The target was a MogA/MoaB family molybdenum cofactor biosynthesis protein from Methanobrevibacter.

Target sequence: MGSKTTKEHQNESSENITCGIITLSDSRDINEDLSGDYIEKEIEKRYVLKSRKIIKDEKTYLIDTIEDMIAENIDVILTNGGTGLSARDITVESVEELFDKKIDGFGEIFRNQSYIEIGSGALLSRATAGVYKKCCIFSMPGSPNAVKTAINIIIDELPHIVHHAQK

Starting minibinder: SAAQKRAIYETAKAVEADYERIEAEEGEVSPETFAALLQRLADVGYNGGPMISINDVRALIEIIENQ

Structure prediction before any mutation:
Amino acid sequence: MGSKTTKEHQNESSENITCGIITLSDSRDINEDLSGDYIEKEIEKRYVLKSRKIIKDEKTYLIDTIEDMIAENIDVILTNGGTGLSARDITVESVEELFDKKIDGFGEIFRNQSYIEIGSGALLSRATAGVYKKCCIFSMPGSPNAVKTAINIIIDELPHIVHHAQK
Amino acid sequence: SAAQKRAIYETAKAVEADYERIEAEEGEVSPETFAALLQRLADVGYNGGPMISINDVRALIEIIENQ
């Protein structure tokens, strides 16, 4: 839930924020991407979804997809998946390499909520956010609960965050 | 497919019920037992990545119910 100041800025800011969704998975397709479906449904309640892609866990595919979405004037990119510790998990390192500015608070709040829910299992809760070419990128794990947690953290704050990223 | 989504949903519901029953009977659900419960979801085609806790199964059920 946002602060009073944040709610006032949301009322003064445009609610036509445009979003893109990227699912990173070697196995999911659109008919099997329940976490992506959840993100889409929540975004479409308040914002505009312009693009949704499912890509393999490959750095070049992720970077190319991000650049394509930025070229489409997407304000916010939400990625899910590819955040674990295996060699195939390249999301966090790949996006952090791009960031002009890191939004450290997202990962911190995400892990705090994960710790409340699952204790020390939250050591594995890798999530990150930042600004790249005026686009806000939020990267989260692909599990159903992880995407619900991430959306609850950010959904009301998106207009405020985008406003500041695009100054 | 619709058939696959229904199978995932029904399996997730059964997994949650069995988890609750085992927890009530034994006071906890071991990591090995939880892994076996999650394998049932994989067997019907769930591929949404690792699940860490029963809350992931509950979230999956809710997501499907709200579609």

Every gain, loss and neutral effect described here, like every structure, was computed rather than measured.

## Mutant 1: Q4K+N47P

In the starting binder, Gln4 of helix 1 only grazed target Glu32. Loop residue Asn47 lay against target Ser27, Arg28 and Glu32, hydrogen-bonding to the Ser27 backbone and to Glu32. The Q4K+N47P change was predicted to help binding, and this mutant became the current lead.

Lys4 formed a salt bridge with Glu32, while Pro47 kept the same neighbors and bonded to Ser27 through its own backbone. Charge pairing or a stiffer loop could have been responsible.

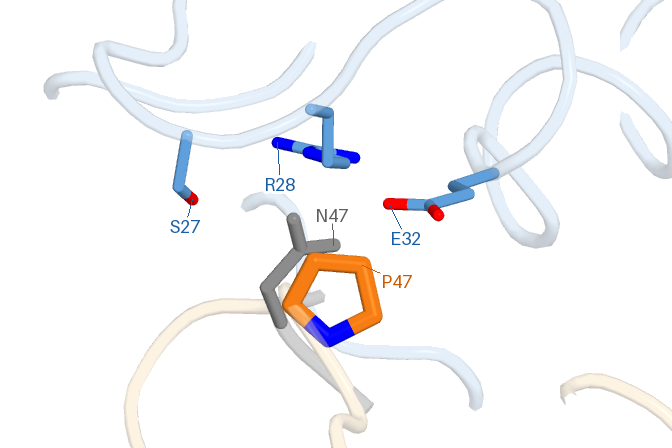
N47P beside target Ser27, Arg28 and Glu32, with the old side chain gray, the new one orange and target residues blue. Here and below, any dashes link polar atoms that lie close in one sampled model; only those that persist from model to model count as bonds in the text.

## Mutant 2: D56V

Asp56, in binder helix 3, hydrogen-bonded to target Ser143 and the backbone of Asn145. The computed effect of D56V was highly unfavorable for binding, and the lead stood. The mutant could not be placed reliably on the target, plausibly because a valine side chain cannot accept hydrogen bonds.

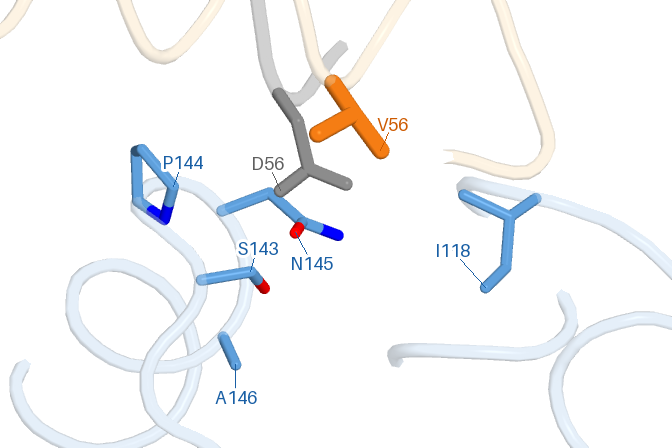
D56V with target Ile118 and Ser143 through Ala146.

## Mutant 3: I52Y

The binder's loop residue Ile52 made only glancing contact with target Ile118. Modelling estimated that I52Y boosted binding, and the substitution was carried forward. Tyr52 rested against target Ser143, suggesting that the longer, flatter side chain reached surface that isoleucine had left uncovered.

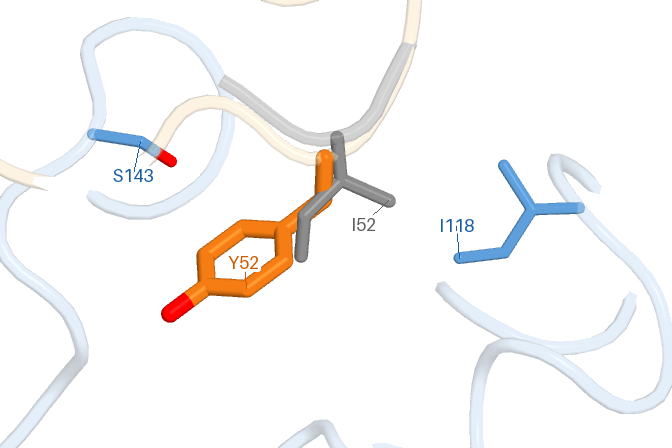
I52Y with target Ile118 and Ser143.

## Mutant 4: K4Q+Y52S

Binder Lys4 paired with target Glu32, and Tyr52 leaned on target Ser143. K4Q+Y52S was expected to render the binder far less potent than the current lead, which was retained.

Gln4 hydrogen-bonded to Glu32 in place of the salt bridge, Ser52 scarcely reached target Ile118, and binder Asp56 lost its packing against target Asn145. Removal of the ring, the charge or both could have caused the decline.

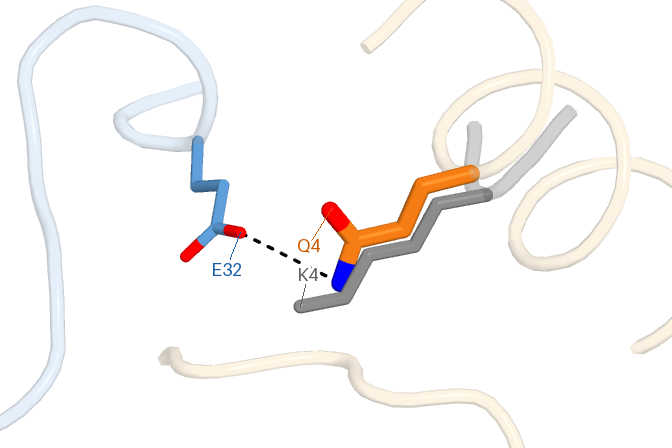
K4Q with target Glu32.

## Mutant 5: A59G+L60K

On binder helix 3, Ala59 touched target Pro144 and Asn145, while Leu60 touched target Leu34 and Pro144. The A59G+L60K change severely hurt predicted binding and was discarded.

No dependable complex emerged. Glycine may have loosened the helix and removed a useful methyl group, and lysine would have brought charge onto a nonpolar patch, but their effects were not separated.

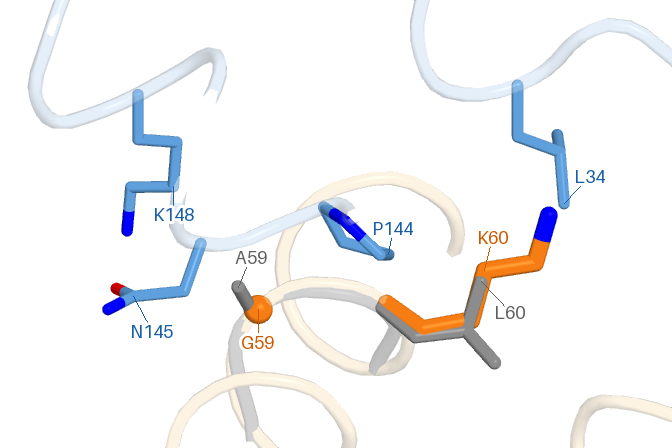
A59G+L60K laid onto the earlier design's pose, with target Leu34, Pro144, Asn145 and Lys148.

## Mutant 6: N55S+I63S

In the same helix, Asn55 adjoined target Asn145, and Ile63 sat against target Leu34, Tyr38 and Pro144. For N55S+I63S, the modelled effect on binding was strongly unfavorable, leaving the lead unchanged.

The binder's placement became uncertain. A small, polar serine would be a poor replacement for isoleucine on that hydrophobic surface, although N55S could also have contributed.

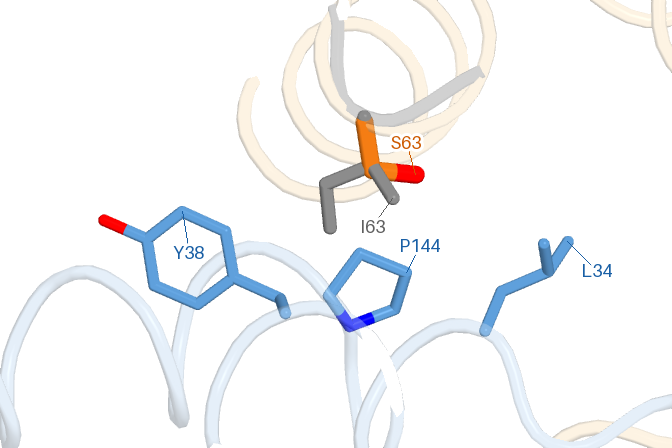
I63S with target Leu34, Tyr38 and Pro144.

## Mutant 7: N55S

Here only binder Asn55, the neighbor of target Asn145, was replaced. Calculation indicated that N55S greatly diminished binding, and it was not kept.

Ser55 hardly reached Asn145, and binder Tyr52 and Asp56 lost their packing against target Ser143 and Pro144, respectively. The shorter side chain apparently unsettled the surrounding fit. The preceding loss therefore could not be assigned to I63S alone.

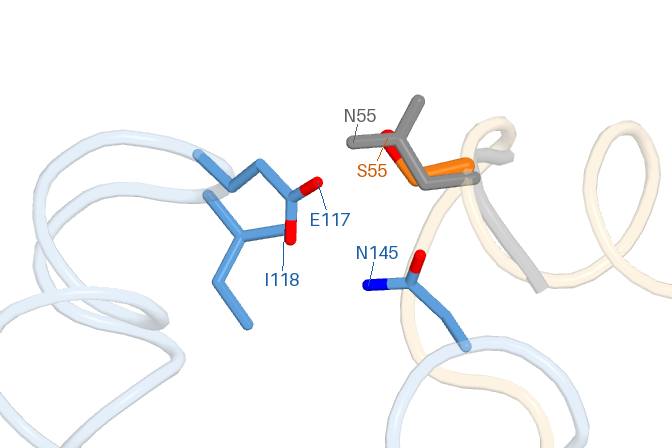
N55S with target Glu117, Ile118 and Asn145.

## Mutant 8: K4Q+N55L

This pair replaced binder Lys4, salt-bridged to target Glu32, and Asn55, which contacted target Asn145. K4Q+N55L was predicted to leave the binder about as potent as the current lead, which stayed in place.

Leu55 contacted both Glu117 and Asn145 of the target, but Gln4 merely brushed Glu32, and binder Asp56 no longer packed against Asn145. Leucine's wider reach may have offset the missing salt bridge, or both substitutions may have mattered little.

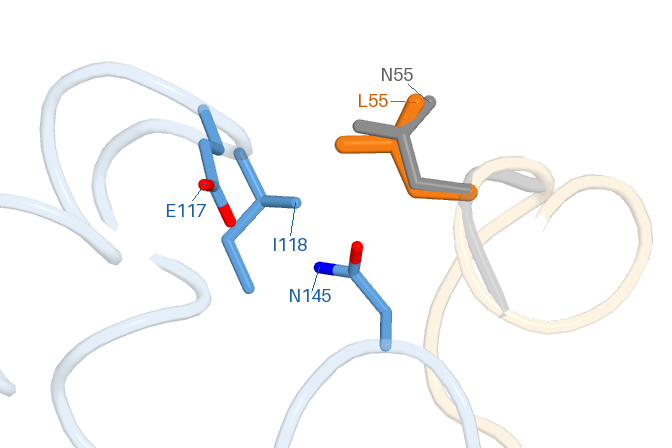
N55L with target Glu117, Ile118 and Asn145.

## Mutant 9: D56N+I63V

Binder Asp56 hydrogen-bonded to target Ser143 and Asn145, while Ile63 covered target Leu34, Tyr38 and Pro144. The D56N+I63V change was computed to hurt binding badly and was dropped.

Although both substitutions were conservative, no convincing bound arrangement was found. An amide generally accepts hydrogen bonds more weakly than a carboxylate, and valine fills less space than isoleucine. Either difference might have mattered.

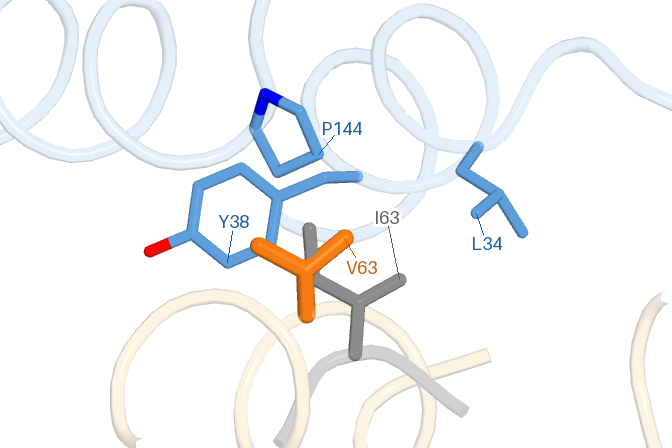
I63V with target Leu34, Tyr38 and Pro144.

## Mutant 10: L60W

Binder Leu60 nestled against target Leu34 and Pro144. The predicted effect of L60W was very unfavorable for binding, so leucine remained. The mutant had no well-defined position on the target. Hydrophobicity alone seemed insufficient, with the indole ring probably too large for the space.

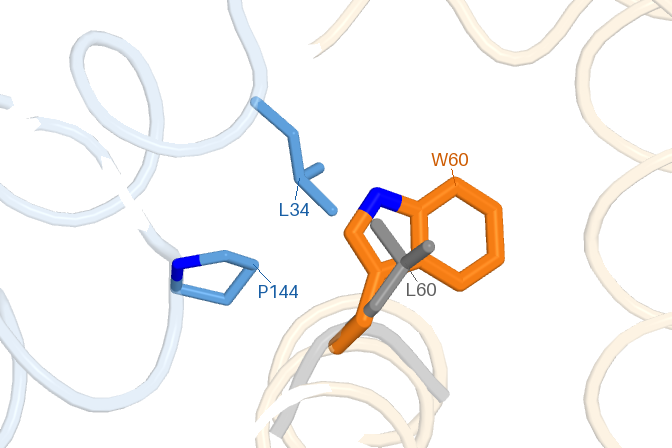
L60W with target Leu34 and Pro144.

## Mutant 11: P47N+D56Q

Binder Pro47 lay against target Ser27, Arg28 and Glu32, and Asp56 engaged target Ser143 through Asn145. The model estimated that P47N+D56Q sharply diminished binding, and neither substitution was adopted.

New contacts could not be assigned with confidence. Because the starting design had accommodated Asn47, suspicion fell mainly on Gln56, which was longer than aspartate and uncharged.

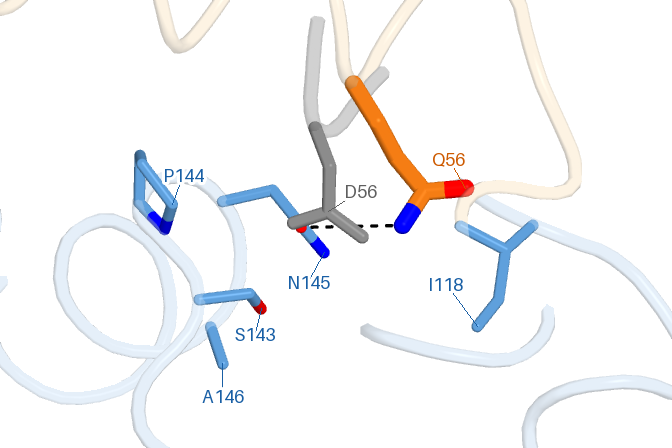
D56Q with target Ile118 and Ser143 through Ala146.

## Mutant 12: N55T+I64M

Near opposite ends of binder helix 3, Asn55 touched target Asn145 and Ile64 touched target Leu34. In the prediction, N55T+I64M rendered the binder much less potent than the current lead, and the mutant was set aside.

Both new residues kept those partners, and binder Ile63 gained contact with target Lys148. However, binder Tyr52 left target Ser143, and Asp56 lost its packing against Pro144 and Asn145. Threonine's branching or methionine's flexibility may have shifted the helix.

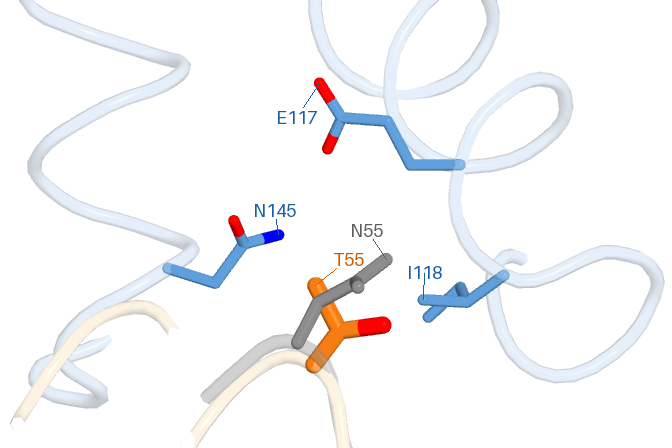
N55T with target Glu117, Ile118 and Asn145.

## Mutant 13: P47E

Binder Pro47 contacted target Ser27, Arg28 and Glu32, its backbone hydrogen-bonding to Ser27. The P47E change greatly hurt modelled binding, and proline was kept.

Glu47 bonded to and touched only Ser27. Binder Lys5 gained contact with target Leu34, but binder Tyr52, Asn55 and Asp56 each lost packing along target Ser143 through Asn145. Repulsion from Glu32, perhaps with a looser loop, could have disturbed the wider interface.

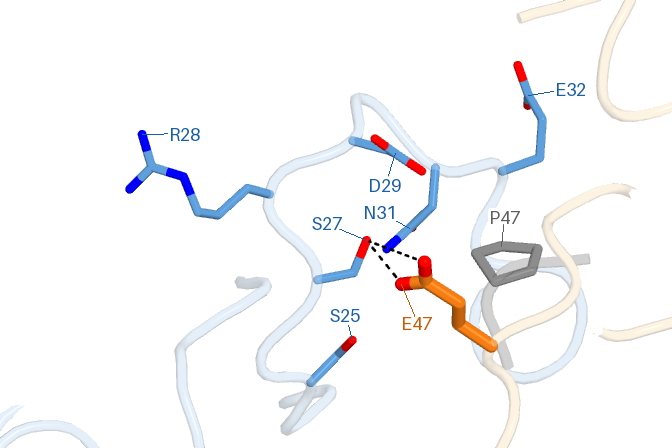
P47E with target Ser25, Ser27, Arg28, Asp29, Asn31 and Glu32.

## Mutant 14: D56E+A59V

Binder Asp56 and Ala59 both abutted target Pro144 and Asn145, with the aspartate also bonding to Ser143. The computed effect of D56E+A59V was deeply unfavorable for binding, and the lead was unchanged.

No trustworthy complex was obtained despite the preserved charge. Glutamate's extra methylene may have misplaced the carboxylate, or valine may have crowded a site suited to alanine.

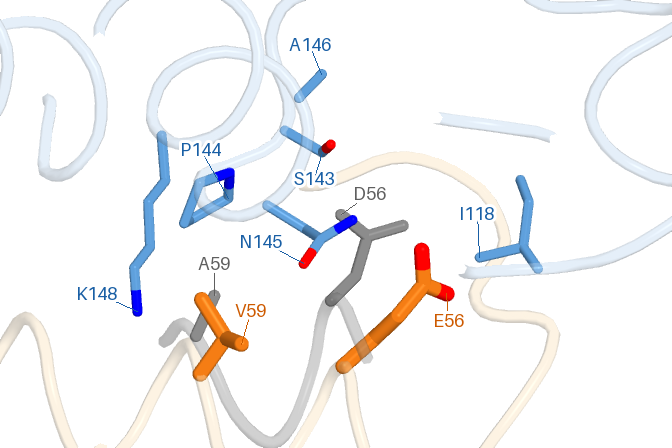
D56E+A59V with target Ile118, Ser143 through Ala146, and Lys148.

## Mutant 15: G48T+N55L

Gly48, in the binder's loop, just skimmed target Arg28, while Asn55 met target Asn145. Modelling estimated that G48T+N55L boosted binding, making this mutant the current lead.

Leu55 again spanned target Glu117 and Asn145, whereas Thr48 had no persistent partner. Binder Pro47 released target Ser27 and Arg28, but binder Tyr46 now reached target Leu34, and Met51 reached target Leu124 and Ser125. Threonine may have acted indirectly by reshaping the loop, although neither substitution was tested alone.

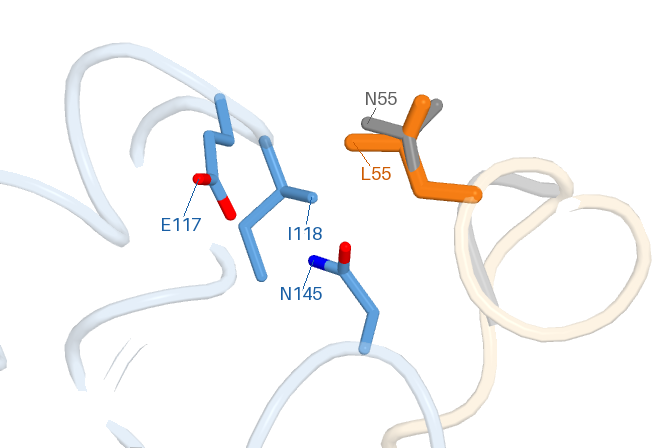
N55L with target Glu117, Ile118 and Asn145.

## Mutant 16: Y52F+L55A

Binder Tyr52 now lay over target Ser143 and Pro144, and Leu55 over target Glu117 and Asn145. Y52F+L55A was expected to render the binder less potent than the current lead and was not retained.

Phe52 kept only Pro144, and Ala55 only Asn145. Trimming the hydroxyl, the leucine side chain or both probably removed useful contact surface.

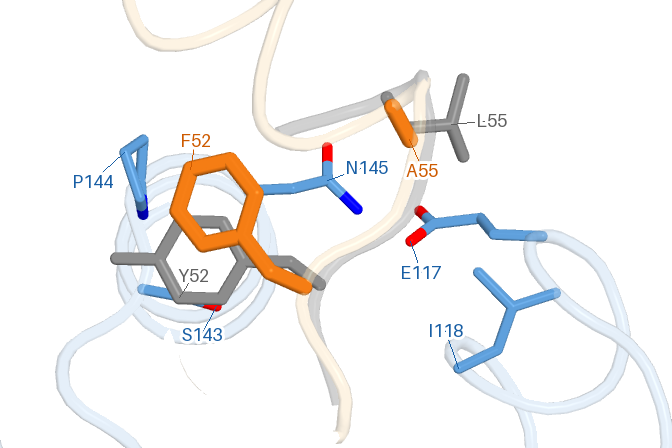
Y52F+L55A with target Glu117, Ile118 and Ser143 through Asn145.

## What the predictions favored

The best design was mutant 15, carrying Q4K+N47P+G48T+I52Y+N55L. It was predicted to bind far better than the starting design, with a confidently modelled interface.

Final sequence: SAAKKRAIYETAKAVEADYERIEAEEGEVSPETFAALLQRLADVGYPTGPMYSILDVRALIEIIENQ

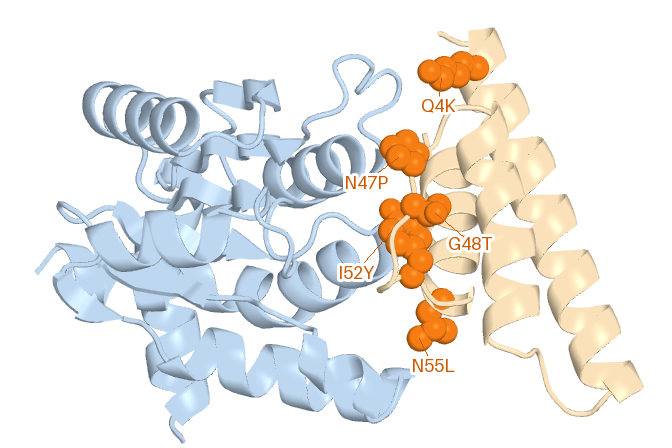
The final complex, with the target pale blue, the binder pale orange and side chains differing from the start as orange spheres.

The predictions favored a helix anchored by Asp56 hydrogen bonds to target Ser143 and the Asn145 backbone. Beside it, small Ala59 and aliphatic Leu60, Ile63 and Ile64 covered the target's Leu34, Tyr38 and Pro144 patch. Binder Glu62, Asn66 and Gln67 made polar links to target Lys148, Lys41 and Asp37, respectively, but were never varied.

Around this core, the preferred binder had tyrosine at 52, leucine at 55, and a Pro47–Thr48 loop presenting Tyr46 and Met51 to the target. Lys4 was retained, though its salt bridge was not among the final contacts.

Single substitutions argued against valine at 56, tryptophan at 60, serine at 55 and glutamate at 47. Paired substitutions cautioned, less decisively, against even close relatives of Asp56, resizing Ala59, charging position 60, or shrinking the side chains at 52 and 63.